How can a binder grip a patch that is greasy in the middle and negatively charged at the edges? That is the problem posed by this site on the acyl carrier protein from Paenibacillus, where small and nonpolar side chains, mostly on helices, lie between aspartates and glutamates. The binder is a nanobody, numbered sequentially along its chain. All structures and effects described here come from computation, not experiment.

Target: MNKVEFINEFEENVVFVEVGSLNVESILADIEEWDSMATVATIALIDEHFDITLKAEKLTSCLTLGDIIALIQHKLEG

Starting nanobody: QVQLVESGGGLVQAGGSLRLSCAASGRTLRYRIIGWFRQAPGKEREFVAAINGLLRETYYADSVKGRFTISRDNAKNTVYLQMNSLKPEDTAVYYCAAQRGYRGDPYDPSEYAYWGQGTQVTVSS

A model of the two together, with the target as the first chain:
């Protein structure tokens, strides 16, 4: 799974925004559906696709979508 | 669109077991709440069990807790209901249903957008 594919899955299935509307500069706090439930959903999404078990603290300390991408960059294709 | 097909129903003696399957075609079940509901003749459709695979949560009606187990296989896009220690009161048509996402109330049938055709489970005394 590449970066664009991950962002599309996050948009469509975690935070329910239009595909293509977010990027690495997007501020998580500005996303209406970004809350504790979305954090758990993101951990589950990452585990399913990359076999990485993130602690919630890692995600709650992220400010941008790019910060989340950085946590999984070593598993992304291309 | 999600199309759901239940299988695994049948006739079984009280105390026995059955495993129901809910196979989906079209869209993946991975990001959805999937539930099992049942309806006996002359009764309202009632909640049995649900799984939220994305949030890793399962939910059970009190009448089936400890006897029924819901699980999923994402590779097969299939959800299972393992039914143990079956009772005549479990006799019903069992329906698989899917919500559009992961945030709805798992107990509320009105939150489920897609429904299967149903499979008959009959438990003889």
């Amino acid at each position: 799974m590449n970066k664009v594919e991950f962002i599309n899955e996050f948009e469509e299935n975690v935070v329910f925004v239009e595909v293509g509307s977010l990027n690495v500069e997007s501020i998580l706090a500005d996303i209406e559906e970004w809350d504790s439930m979305a954090t758990v959903a993101t951990i589950a999404l990452i585990d399913e696709h990359f076999d990485i078990t993130l602690k919630a603290e890692k995600l709650t300390s992220c400010l941008t979508l790019g910060d989340i991408i950085a946590l999984i960059q070593h598993k992304l294709e291309g | 669109q999600v199309q759901l097909v239940e299988s695994g129903g049948g006739l079984v003696q009280a105390g026995g077991s059955l495993r129901l399957s809910c196979a989906a075609s079209g869209r993946t079940l991975r990001y959805r709440i999937i539930g099992w509901f049942r309806q006996a003749p002359g009764k309202e459709r009632e909640f049995v069990a649900a799984i939220n695979g994305l949030l890793r949560e399962t939910y059970y009606a009190d009448s089936v807790k400890g006897r029924f187990t819901i699980s999923r296989d994402n590779a097969k896009n299939t959800v299972y209901l393992q039914m143990n220690s079956l009772k005549p009161e479990d006799t019903a048509v069992y329906y698989c249903a899917a919500q559009r996402g992961y945030r709805g109330d798992p107990y509320d049938p009105s939150e489920y957008a897609y429904w299967g055709q149903g499979t008959q489970v009959t438990v003889s005394s």

In the starting model, the nanobody's CDR1 loop meets the target around E12, N13, L45 and E48. CDR2 rests on target M37, V40 and A41, and CDR3 extends from that patch to target V14, F16, E33 and D35. Every mutation is in the nanobody, and each mutant is made from and compared with the running best, initially the starting design.

Y102, in CDR3, packs against target V14, F16, M37 and A41 and hydrogen-bonds to the V14 backbone. Does Y102→T disrupt association with the target?

Prediction: Yes, association is disrupted, and the mutant cannot be placed reliably on the target. Threonine has a hydroxyl, but is probably too short to reach the backbone or cover the nonpolar patch.

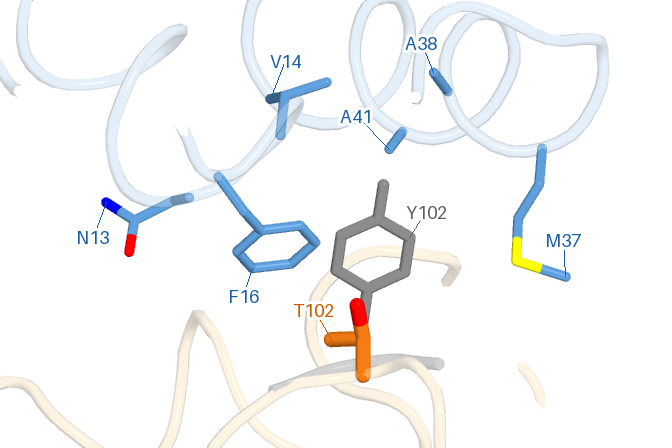
Y102→T overlaid on the earlier pose near target V14, F16, M37 and A41, with the old side chain gray, the new one orange and target residues blue. These views use one predicted model apiece and draw its polar contacts as dashes; a bond that most other predictions lack is treated as absent in the text.

L55, in CDR2, lies against target M37, V40 and A41. R103, in CDR3, forms salt bridges with target E33 and D35, hydrogen-bonds to the E33 backbone and packs against F16, E33 and M37. Is there any binding benefit from L55→I together with R103→F?

Prediction: None. The pair is a liability and leaves the binding geometry uncertain. Phenylalanine cannot form salt bridges, and isoleucine branches closer to the backbone than leucine, but this mutant cannot separate the two effects.

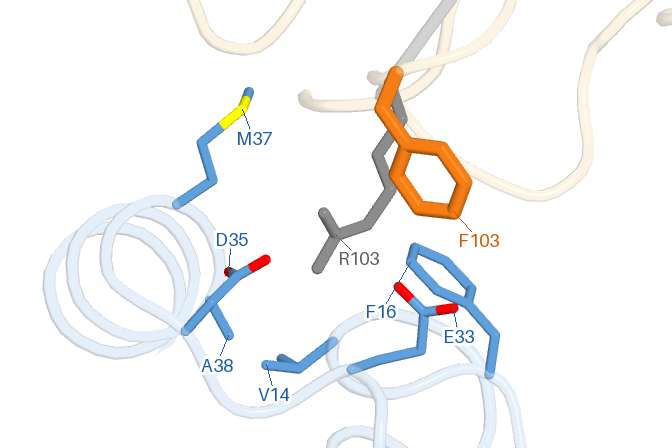
R103→F beside target F16, E33, D35 and M37.

Consider L55 alone, on target M37, V40 and A41. Is binding increased, decreased or unchanged by L55→E?

Prediction: Decreased, with no dependable model of the complex. A carboxylate is probably costly to bury against nonpolar side chains, especially on an acidic protein.

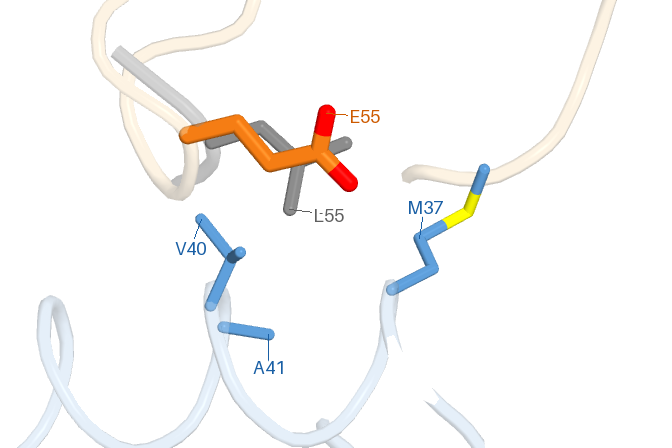
L55→E overlaid on the earlier pose, with target M37, V40 and A41.

Does Y102→L, which replaces the ring lying on target V14, F16, M37 and A41, disrupt association?

Prediction: Yes, association suffers and no clear pose emerges. Leucine is hydrophobic but lacks tyrosine's length, flat face and hydroxyl, so greasiness alone seems insufficient here.

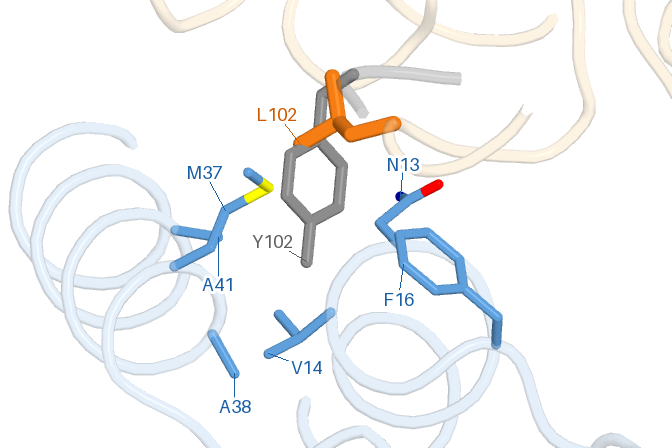
Y102→L among target V14, F16, M37 and A41.

L54, in CDR2, packs against target A41. Does binding gain anything from L54→F?

Prediction: No, it loses, and the nanobody's placement becomes doubtful. An alanine lets a partner come close to the helix, and a rigid ring may be too bulky for that approach.

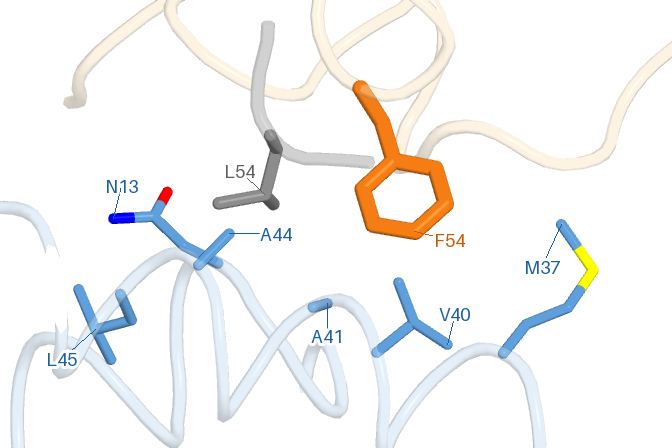
L54→F near target V40, A41, A44 and L45.

How would you classify binding after L54→Y, at the same contact with target A41: increased, decreased or unchanged?

Prediction: Decreased, again without a trustworthy pose. Both aromatic replacements fare worse than leucine, which points to size or shape more than to the hydroxyl.

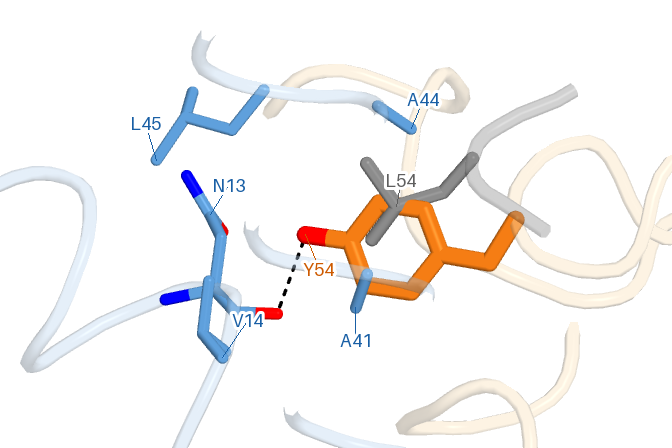
L54→Y near target N13, A41, A44 and L45.

Does L55→Y disrupt association by changing the side chain that covers target M37, V40 and A41?

Prediction: Yes, association is weakened, and the model settles on no convincing arrangement. Tyrosine offers ample nonpolar surface, but it may not fit where the smaller leucine does.

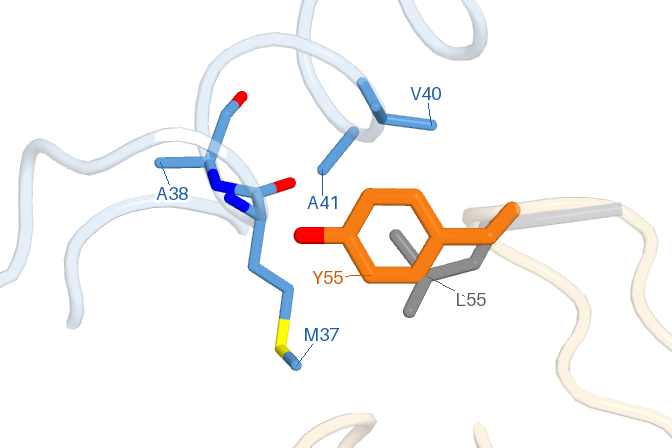
L55→Y overlaid on the earlier pose, with target M37, A38, V40 and A41.

R103 pairs with target E33 and D35 while lying along F16 and M37. Is there any binding benefit from R103→F by itself?

Prediction: None. It is a liability, and the pose is unresolved. A ring could in principle pack on the nonpolar neighbors, but that apparently cannot replace arginine's charge and hydrogen bonding. This mutation does harm without L55→I, so the isoleucine's own effect remains unknown.

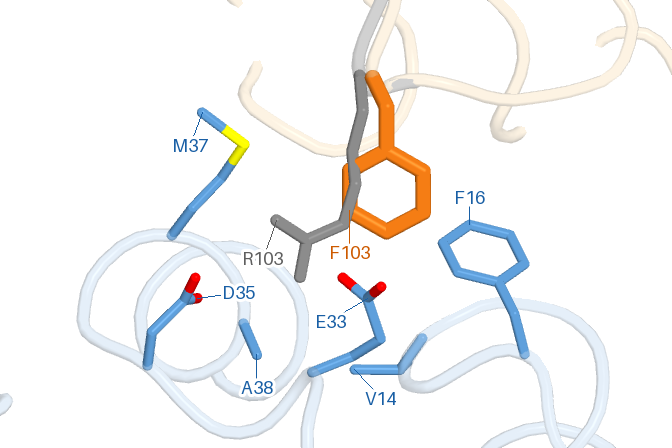
R103→F overlaid on the earlier pose, with target F16, E33, D35 and M37.

Classify the effect of L55→Q, facing target M37, V40 and A41, as increased, decreased or unchanged binding.

Prediction: Decreased, with no reliable placement. Glutamine is neutral, so charge alone cannot explain the results at this position. Taken with glutamate and tyrosine, it suggests a preference for a nonpolar side chain of moderate size.

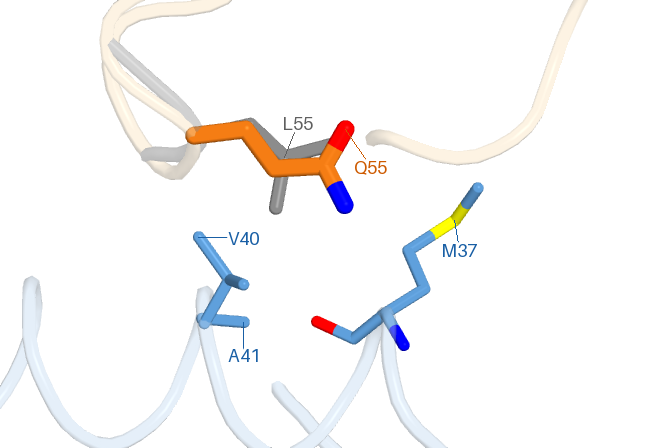
L55→Q overlaid on the earlier pose, with target M37, V40 and A41.

L55 and Y102 both touch target M37 and A41, with L55 also on V40 and Y102 on V14 and F16. Does combining L55→F and Y102→E disrupt association?

Prediction: Yes, association is impaired and the complex is poorly defined. The ring may crowd the helix, and the glutamate brings charge to a nonpolar patch. Neither is tested alone, so the blame cannot be divided.

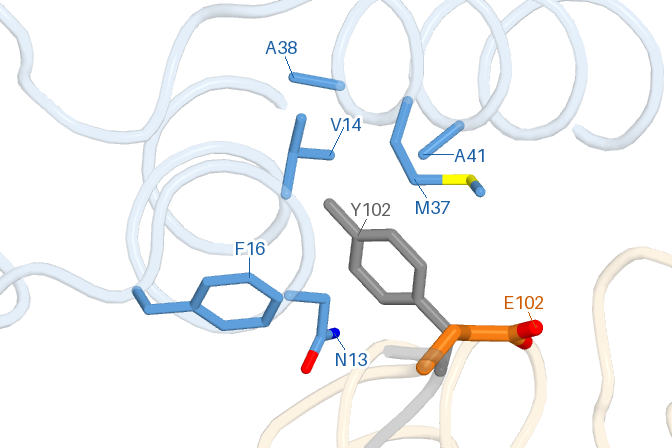
Y102→E among target V14, F16, M37 and A41.

R30, in CDR1, forms a salt bridge with target E48. Any binding benefit from R30→T?

Prediction: No, it is a drawback, and the mutant has no well-supported pose. Threonine probably lacks both the reach and the charge to engage this acidic edge.

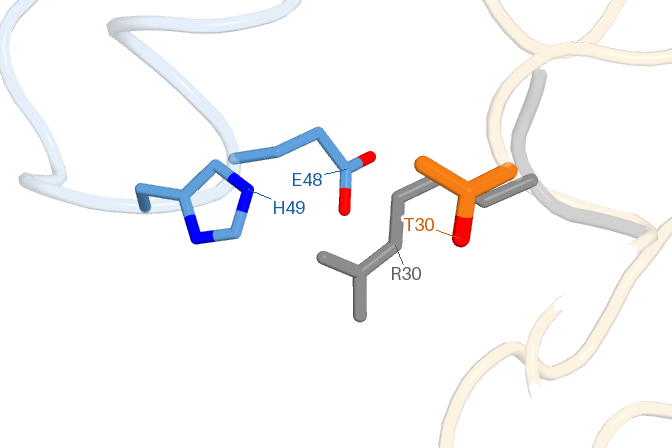
R30→T overlaid on the earlier pose, with target E48 and H49.

T28, in CDR1, has no consistent contact with the target. Does T28→S leave binding increased, decreased or unchanged?

Prediction: Increased, and this mutant becomes the running best. S28 only grazes target E12 and N13, but the pose shifts. Nanobody R27 now packs against target E12, R30 pairs with target E9, and Y31 trades a hydrogen bond to target E9 for one to the L45 backbone. Nanobody L55 loses its packing on target M37, as does R103 on target F16. Removing a methyl group may let CDR1 settle differently, since serine's own contacts explain little.

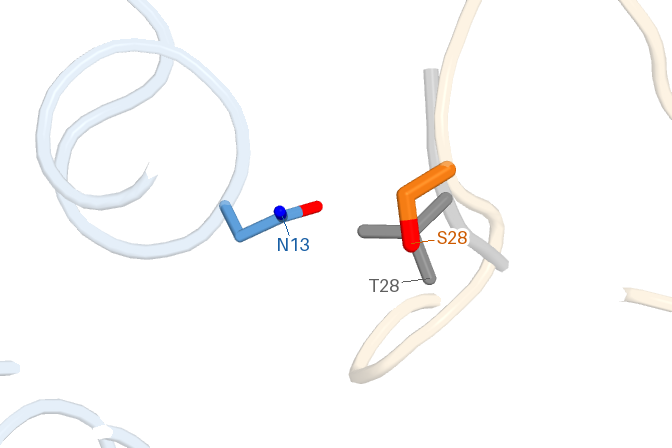
T28→S near target N13, with the old binder overlaid on the new pose.

In the running best, Y31 of CDR1 packs against target N13, A41, A44, L45 and E48 and hydrogen-bonds to E48 and the L45 backbone. G101, in CDR3, just brushes target F16. Does Y31→I with G101→L disrupt association?

Prediction: Yes, association is severely disrupted, and no credible pose remains. Isoleucine may cover the helix less well than a ring, and leucine may crowd or stiffen CDR3 beside Y102. Either or both could be responsible.

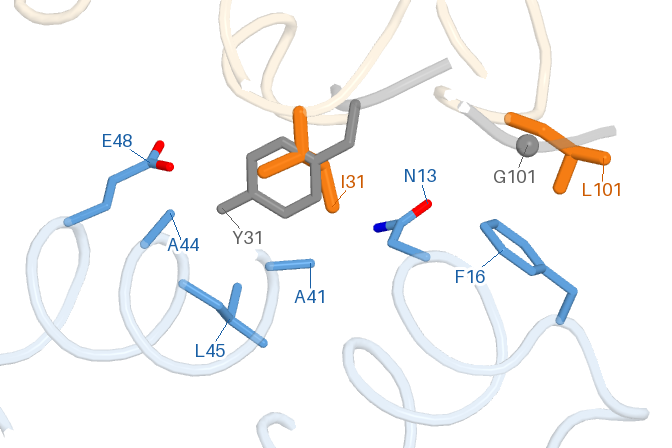
Y31→I and G101→L with target N13, F16, A41, A44, L45 and E48.

R56, in CDR2, makes no lasting contact with the target. Is there any binding benefit from R56→G?

Prediction: Yes, a large benefit, and G56 joins S28 in the running best. The glycine makes no lasting contact either. Instead, nanobody R30 leaves target E9, E48 and H49 to pack against A44 and form a salt bridge with D47, while nanobody Y31 gains a hydrogen bond to the target's A44 backbone. Glycine may allow CDR2 a more comfortable turn, but the contacts do not show why the effect is so large.

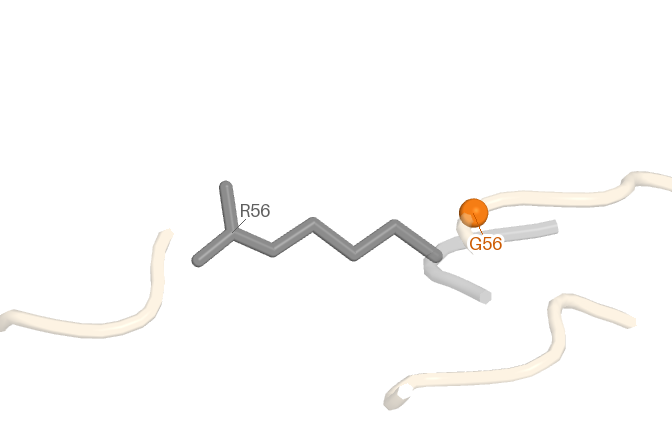
R56→G, with no target residue close enough to be drawn.

Y31 now packs against target N13, A44, L45 and E48 and hydrogen-bonds to E48 and the backbone of A44 and L45. Its CDR1 neighbor R32 hydrogen-bonds to target N13. Classify binding after Y31→F with R32→L as increased, decreased or unchanged.

Prediction: Increased, and both mutations are carried into the running best. F31 packs against target N13, A41, A44 and L45, while L32 has no regular target contact. The hydrogen bonds from both positions are gone, so they appear dispensable, perhaps because a plain ring suits this largely nonpolar surface. Neither mutation can take the credit alone.

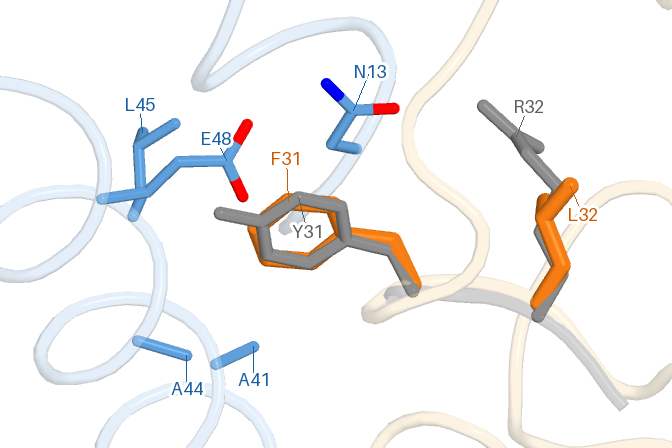
Y31→F and R32→L with target N13, A41, A44, L45 and E48.

Q99, in CDR3, has no persistent contact with the target. Does Q99→M disrupt association?

Prediction: No, association is essentially unaffected, and the running best keeps Q99. Methionine also stays clear of the target, which probably explains the indifference.

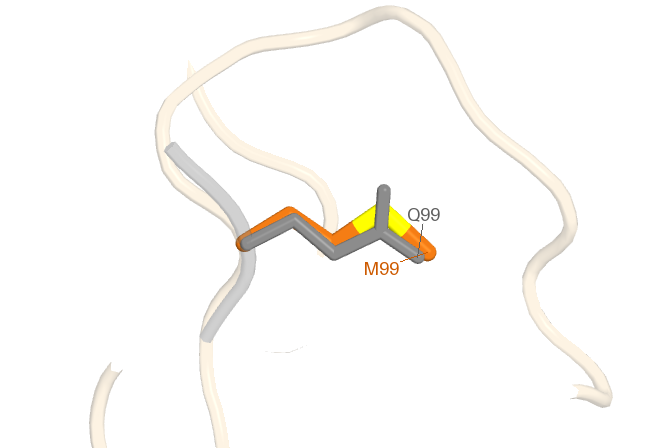
Q99→M, with no target residue near enough to be shown.

In the running best, Y102 packs against target F16, M37 and A41 and hydrogen-bonds to the V14 backbone. Any binding benefit from Y102→R?

Prediction: None. It is a major liability. R102 hydrogen-bonds to the backbone of target N13 and V14 and still touches F16, but no longer covers M37 or A41. Nanobody R103 also loses its packing on target M37 and its bond to the E33 backbone, although L55 regains target M37. As with threonine and leucine, the likely problem is the missing ring, for which an extra hydrogen bond does not compensate.

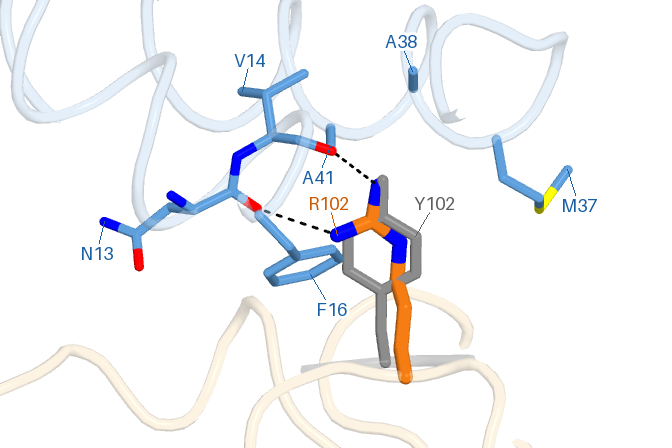
Y102→R among target N13, V14, F16, M37 and A41.

The best design overall carries T28→S, Y31→F, R32→L and R56→G. It is predicted to bind far better than the starting nanobody, with a confidently modelled interface.

Final nanobody: QVQLVESGGGLVQAGGSLRLSCAASGRSLRFLIIGWFRQAPGKEREFVAAINGLLGETYYADSVKGRFTISRDNAKNTVYLQMNSLKPEDTAVYYCAAQRGYRGDPYDPSEYAYWGQGTQVTVSS

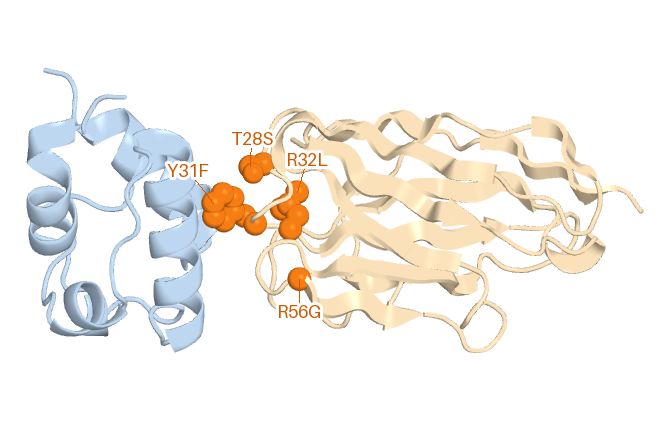
The whole final complex, with the target pale blue, the binder pale orange and the side chains that differ from the start as orange spheres.

For the nonpolar middle of this target, the predictions favor two aromatic rings and a leucine. Nanobody Y102 covers target F16, M37 and A41 and bonds to the V14 backbone, F31 lies on target N13, A41, A44 and L45, and L54 rests on target V40 and A41. Leucine is also preferred at nanobody position 55 where tested, although it has no steady contact in the final model.

At the acidic edges, the predictions favor arginine, with nanobody R103 pairing with target E33 and D35, and R30 with target D47. Nanobody R27, never mutated, adds contacts with target E12 and N13. Small residues are favored at nanobody positions 28 and 56, where serine ends up hydrogen-bonded to target E48 and glycine seems to act indirectly.

In the nanobody, the predictions argue against aromatic bulk at 54, polar or bulky side chains at 55, removing the charge at 30 or 103, replacing Y102 with a nonaromatic residue, and combining I31 with L101.